The target is a stress-response A/B barrel domain-containing protein from Agaricomycetes, possibly a single domain of it.

Target sequence: MSTTSADPAISRFLGFKFKEGTTDEQKANAVKGLFKLYEDLARYVNQGPVGGKSLAQGPSRRFDYMFTVEFKNAAARDAFSASPEHEGGKTRLAPIVEDVLAYDYVKEEYGF

Starting nanobody (VHH), numbered sequentially along the chain: EVQLVESGGGLVQAGGSLRLSCVASGITLRNNELAWYRQPPGNERDWVATIADDELFYADSVKGRFTVSRDNAKNTLYLQMNSLEPEDTATYYCWDQESKIWGQGTLVTVSS

Nothing here comes from an experiment: all structures and effects on binding are model predictions.

## Mutant 1: R30S and S99D

With R30S in CDR1 and S99D in CDR3, the nanobody is predicted to bind worse, and the starting design remains the current lead. Neither original residue touches the target consistently, yet the mutant cannot be placed reliably. The contacts offer no explanation, and the two effects cannot be separated.

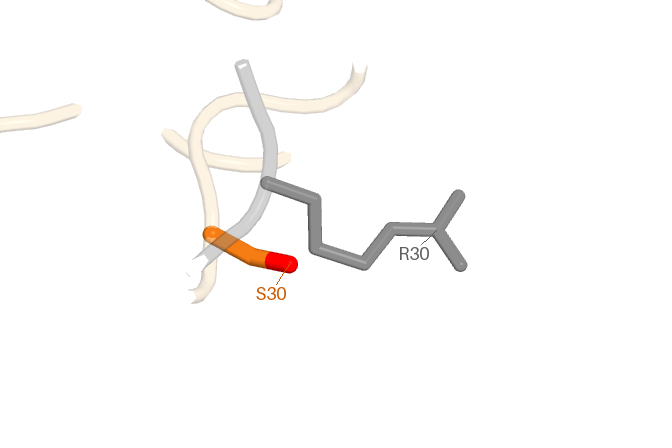
R30S is shown with no target residue near enough to draw; close-ups show old side chains in gray, new ones in orange and target residues in blue. In every panel, a dashed line is a polar contact in that particular model; the description keeps to bonds found in a majority of the models.

## Mutant 2: E33V and D53N

E33V in CDR1 and D53N in CDR2 together raise predicted affinity sharply, and this mutant becomes the current lead. Both original side chains hold a negative charge near the target's helical D78. Now V33 rests against target D78, A79 and A82, while N53 hydrogen-bonds to D78. Relief of charge repulsion probably contributes, though the pair alone cannot apportion the credit.

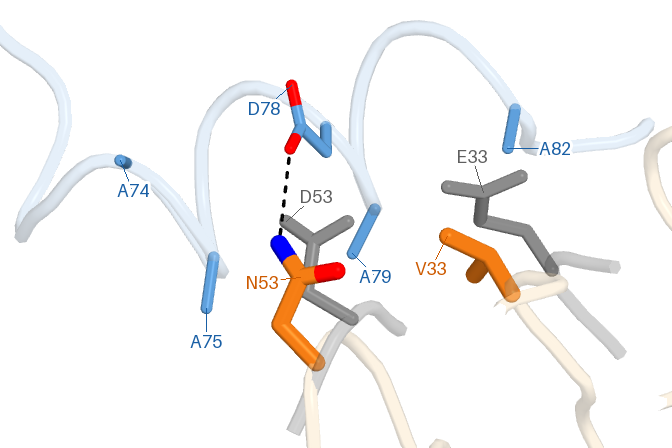
E33V and D53N are shown beside target A74, A75, D78, A79 and A82.

## Mutant 3: Q97T

Q97T in CDR3 is predicted to be tolerated but brings no gain, so it is not kept. Threonine leans on target A82 just as glutamine does, suggesting that the glutamine amide is dispensable.

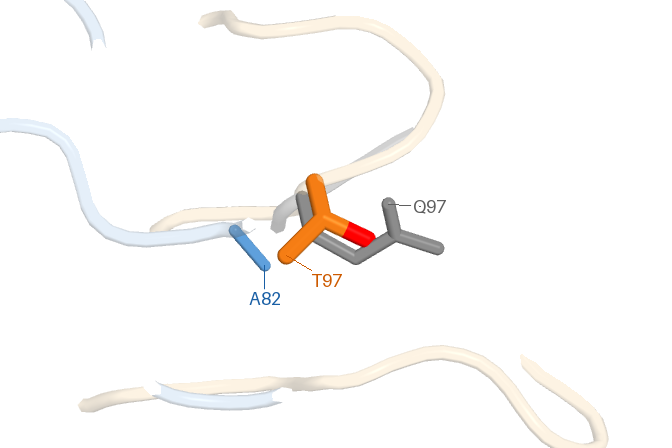
Q97T is shown next to target A82.

## Mutant 4: W95N

Replacing the CDR3 tryptophan, W95N, is predicted to be severely damaging, and the current lead stands. W95 hydrogen-bonds to the backbone of target A82 and covers S83, P84 and E87. With asparagine, the model finds no dependable binding arrangement. Asparagine can donate a hydrogen bond, but probably lacks the reach and broad surface of the indole ring.

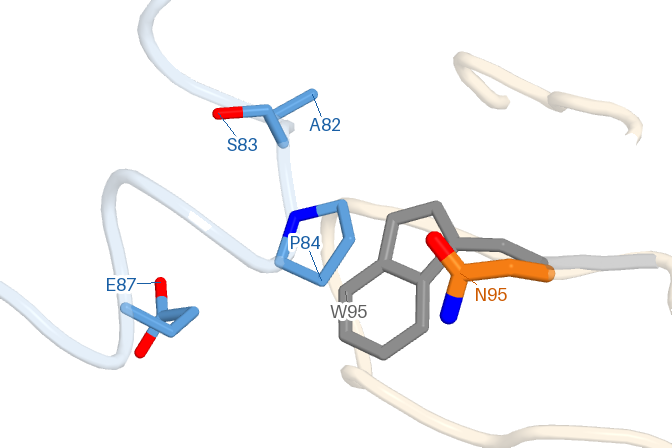
W95N is overlaid on the earlier pose, near target A82, S83, P84 and E87.

## Mutant 5: E98K

E98K in CDR3 outperforms the current lead in silico and takes its place. Neither side chain makes a lasting contact with the target. Elsewhere, binder A52 gains contact with target A79 as V33 loses it, and binder N53 meets target A75. The charge reversal might suit a site rich in acidic residues, but no direct contact accounts for the gain.

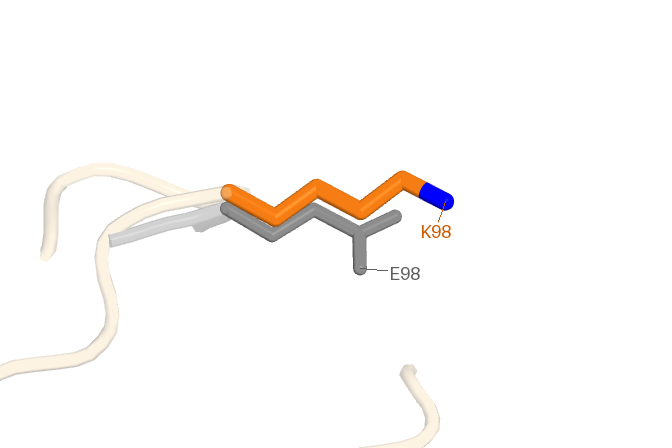
E98K is shown with no target residue within drawing range.

## Mutant 6: V33A and W95F

Predicted affinity falls steeply when V33A is combined with W95F, and neither is kept. The binder's position on the target becomes uncertain. Alanine offers less surface to target D78 and A82, while phenylalanine stays aromatic but cannot donate tryptophan's hydrogen bond to the A82 backbone. Either loss could be responsible.

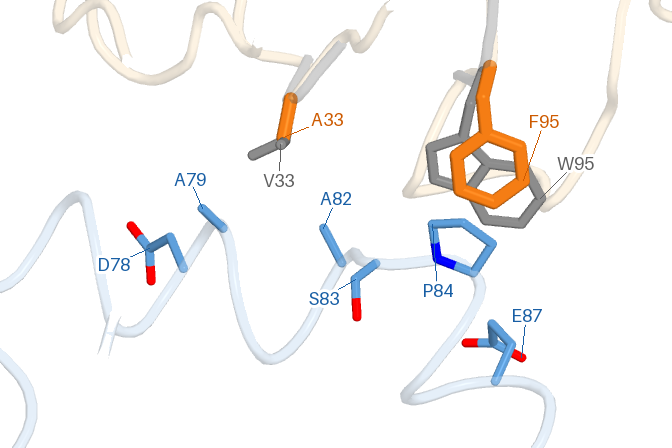
W95F and V33A are overlaid on the earlier pose, with target D78, A79, A82, S83, P84 and E87.

## Mutant 7: N53D

The reversion N53D is predicted to bind far worse, so asparagine stays. Binder residue 53 loses its contact with target A75 and exchanges its hydrogen bond to D78 for a confrontation between negative charges. Contact with target A79 also passes from binder A52 to V33. Since asparagine and aspartate are nearly the same size, charge is the likely cause, which suggests that D53N supplies much of the gain in mutant 2.

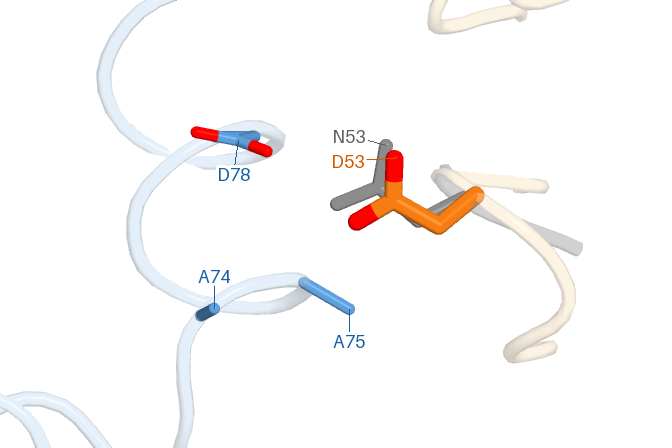
N53D is shown beside target A74, A75 and D78.

## Mutant 8: W95M

W95M underperforms by a wide margin in silico and is dropped. Methionine still reaches target P84, but gives up S83, E87 and the hydrogen bond to the A82 backbone. Nearby contacts rearrange: binder V33 moves from target A82 to A79, and binder Q97 hydrogen-bonds to the A79 backbone, without rescuing the prediction. Hydrophobicity alone appears insufficient at position 95.

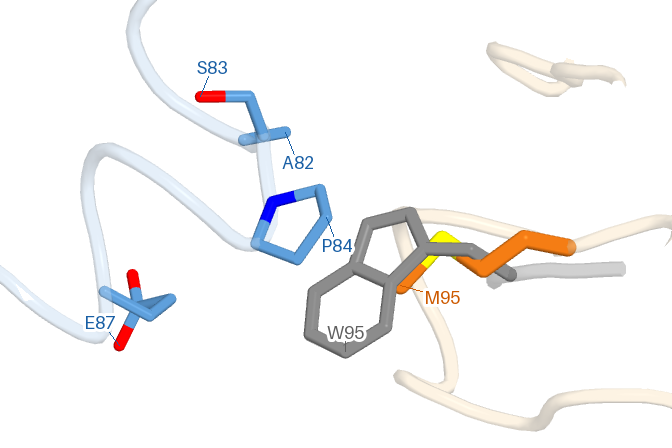
W95M is shown with target A82, S83, P84 and E87.

## Mutant 9: F57Q

With F57Q in CDR2, predicted affinity drops heavily, leaving the current lead unchanged. The phenylalanine ring lies against target Y44, A75 and A76, a largely nonpolar patch on the helices. The glutamine mutant has no trustworthy placement, plausibly because a flexible, polar side chain covers that patch poorly.

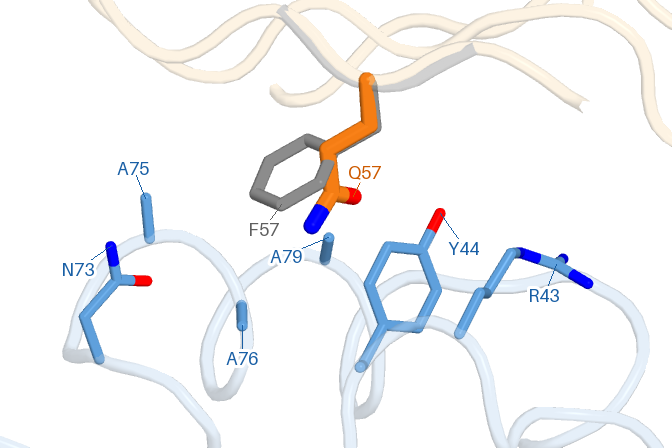
F57Q is overlaid on the earlier pose, near target R43, Y44, N73, A75, A76 and A79.

## Mutant 10: E55T

E55T in CDR2 leaves predicted affinity about level and is not adopted. E55 hydrogen-bonds to target N73 but also sits near the acidic D7, both in loops. Threonine sheds the bond and the repulsion while still touching target A75, which binder N53 no longer contacts. The favorable and unfavorable changes may cancel.

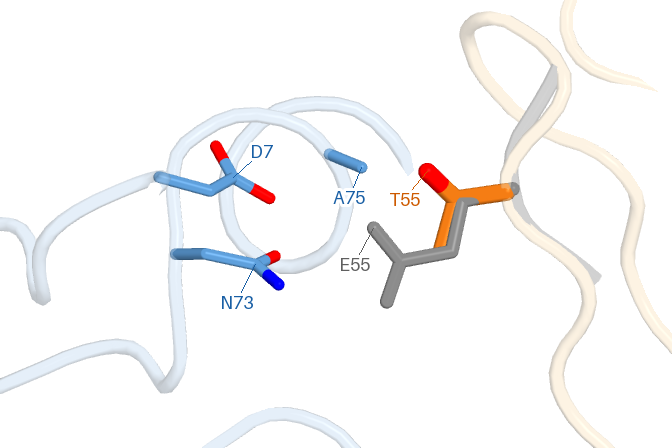
E55T is shown near target D7, N73 and A75.

## Mutant 11: V33T and N53F

Together, V33T and N53F are predicted to be highly damaging, and both are discarded. The model cannot settle on a complex. Threonine puts a hydroxyl where valine meets target D78 and A82, and phenylalanine cannot reproduce asparagine's hydrogen bond to D78. Both are plausible costs, but neither is tested alone.

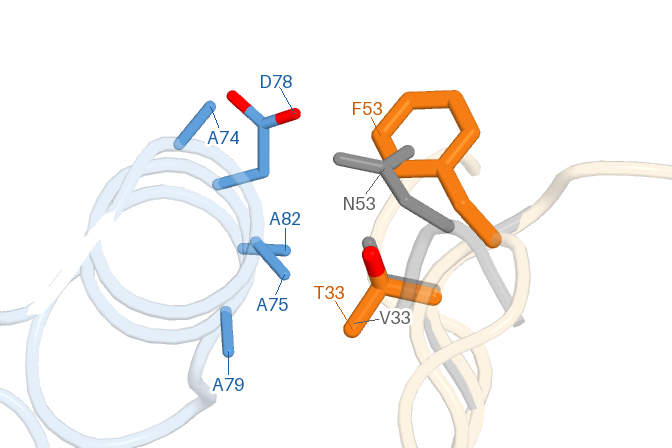
N53F and V33T are overlaid on the earlier pose, with target A74, A75, D78, A79 and A82.

## Mutant 12: N53Y

N53Y performs on a par with the current lead in silico, so N53 is retained. Tyrosine lies against target A75 and D78 and preserves a hydrogen bond to D78. Binder V33 takes over target A79 from A52, and binder F57 loses target A75. There is evidently room for a ring at position 53, so bulk there is an unlikely explanation for mutant 11.

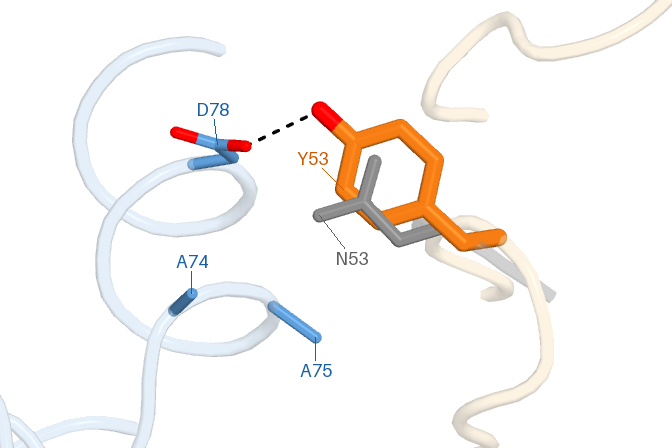
N53Y is shown beside target A74, A75 and D78.

## Mutant 13: Q97G

Predicted affinity rises with Q97G, and this mutant becomes the current lead. Glycine only grazes target A82, where glutamine rested against it, while binder V33 regains target A79. Removing the side chain may let CDR3 and its neighbors settle more comfortably, an adjustment that threonine apparently does not allow.

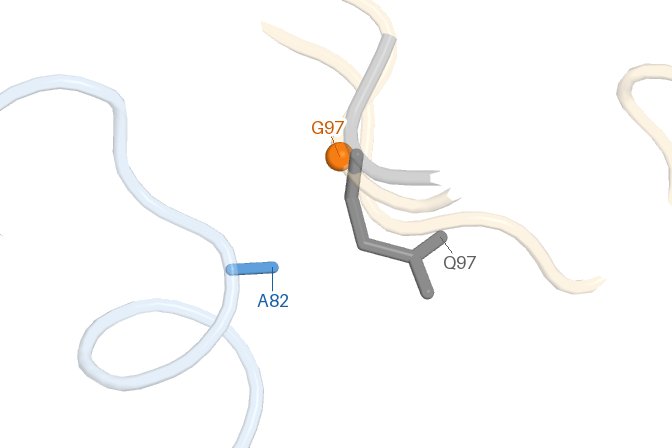
Q97G is shown next to target A82.

## Mutant 14: G97Y

G97Y is predicted to bind much worse, and glycine stays. In place of a glancing contact with target A82, there is now no credible docking arrangement. With glycine favored and glutamine and threonine somewhat behind, the likeliest reading is that a large, rigid ring crowds this part of the interface.

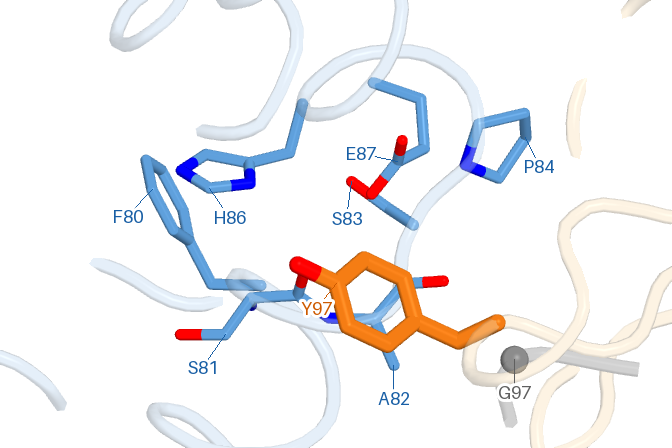
G97Y is overlaid on the earlier pose, near target F80, S81, A82, S83, P84, H86 and E87.

## Mutant 15: V33K and W95K

The double replacement V33K and W95K badly underperforms in silico and is set aside. The complex can no longer be modelled with confidence. Although the target's D78 and E87 are acidic, the lysines displace valine from beside A79 and A82 and remove the indole spanning A82 to E87. Positive charge does not appear to compensate, and the change at position 95 could be enough to explain the loss.

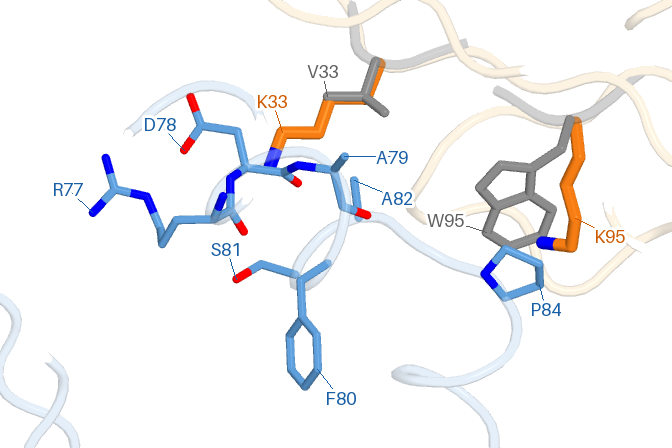
V33K and W95K are overlaid on the earlier pose, with target R77, D78, A79, F80, S81, A82 and P84.

## Mutant 16: F57T and K100V

Pairing F57T with the CDR3 replacement K100V lowers predicted affinity greatly, so the current lead holds. No reliable binding mode emerges. Threonine removes the ring that covers target Y44, A75 and A76, and valine cannot maintain the salt bridge from binder K100 to target E87. Their separate costs are unknown.

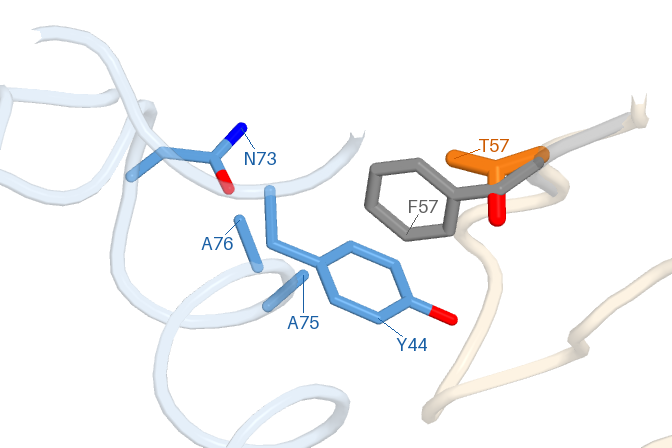
F57T is overlaid on the earlier pose, near target Y44, N73, A75 and A76.

## Mutant 17: F57M and K100D

F57M with K100D is predicted to be strongly damaging, and neither goes forward. The binder shifts on the target. Methionine keeps target Y44 and A75 but loses A76, while aspartate brings a negative charge against target E87, where lysine formed a salt bridge. Reduced coverage and new repulsion may both contribute.

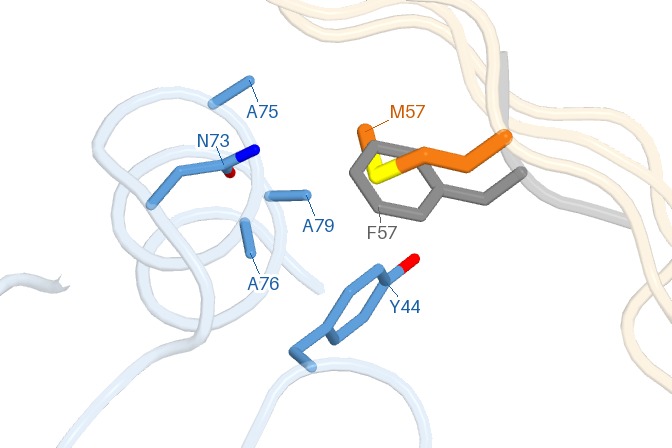
F57M is shown with target Y44, N73, A75, A76 and A79.

## Mutant 18: N53K

N53K is predicted to be neutral, and the current lead keeps asparagine. Lysine forms a salt bridge with target D78 in place of the hydrogen bond, but loses contact with target A75. Asparagine, tyrosine and lysine thus fare alike, suggesting that D78 needs a compatible polar partner and gains little more from a positive one.

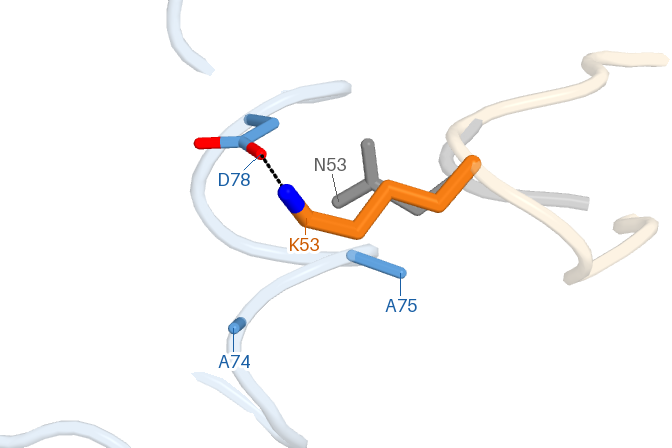
N53K is shown beside target A74, A75 and D78.

## Mutant 19: V33F and G97Q

Combining V33F with G97Q is predicted to bind far worse, and neither is retained. Phenylalanine touches target D78, A79 and A82 as valine does, and glutamine returns to A82, while binder A52 loses target A75. Undoing Q97G should cost only the more moderate gain of mutant 13, so the larger ring probably adds a penalty, although the contacts barely reveal one.

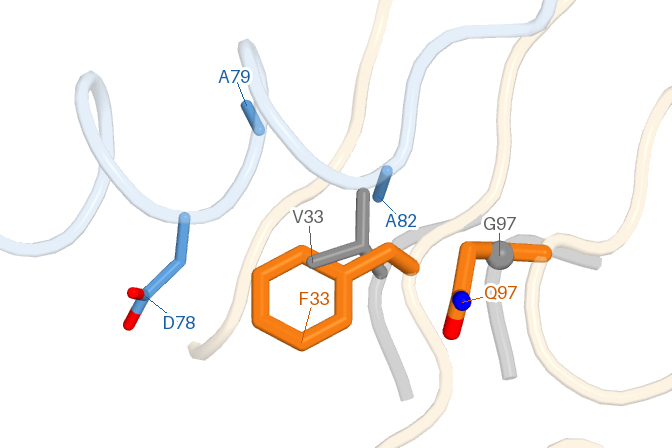
V33F and G97Q are shown with target D78, A79 and A82.

## The resulting design

The best design is mutant 13, which carries E33V, D53N, Q97G and E98K. It is predicted to bind far better than the starting nanobody, with a confidently modelled interface.

Final sequence: EVQLVESGGGLVQAGGSLRLSCVASGITLRNNVLAWYRQPPGNERDWVATIANDELFYADSVKGRFTVSRDNAKNTLYLQMNSLEPEDTATYYCWDGKSKIWGQGTLVTVSS

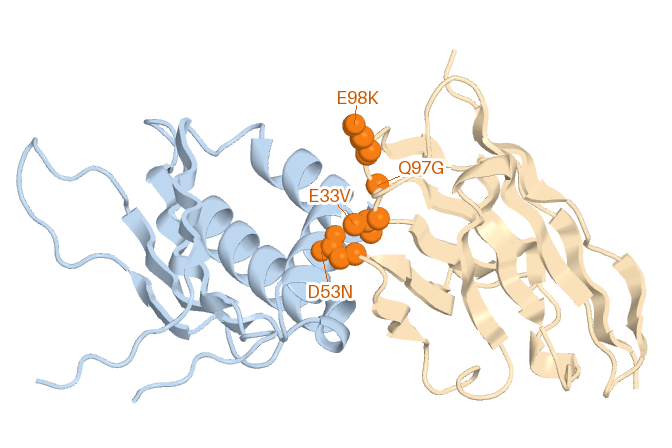
The final complex is shown with the target in pale blue, the binder in pale orange and side chains that differ from the start as orange spheres.

## What the target wants

The predictions favor a binder that covers the target's alanine-rich helical surface and keeps negative charge away from D78. Binder position 53 does best with a partner for that aspartate: asparagine, tyrosine or lysine. Valine is the best-supported choice at binder position 33, against target D78, A79 and A82, though it is never varied alone.

Two binder aromatics appear to carry the interface. W95 combines broad coverage around target P84 with a hydrogen bond to the A82 backbone, and F57 covers target Y44, A75 and A76. Every mutant altering either has much lower predicted affinity.

In CDR3, the predictions favor glycine at 97 and lysine at 98, the latter without a direct contact. They also support keeping K100 opposite target E87, although it changes only alongside F57. Binder position 55 accepts glutamate or threonine.

Other binder contacts persist but are untested: Y37 hydrogen-bonds to target R43 and E85, T50 hydrogen-bonds to Y44, and W47, A52 and W102 rest against R43, A75/A79 and P84 respectively.

On these predictions, avoid an acid at binder position 53 and probably at 100, a large ring at 97 and probably at 33, and smaller substitutes for W95 or F57.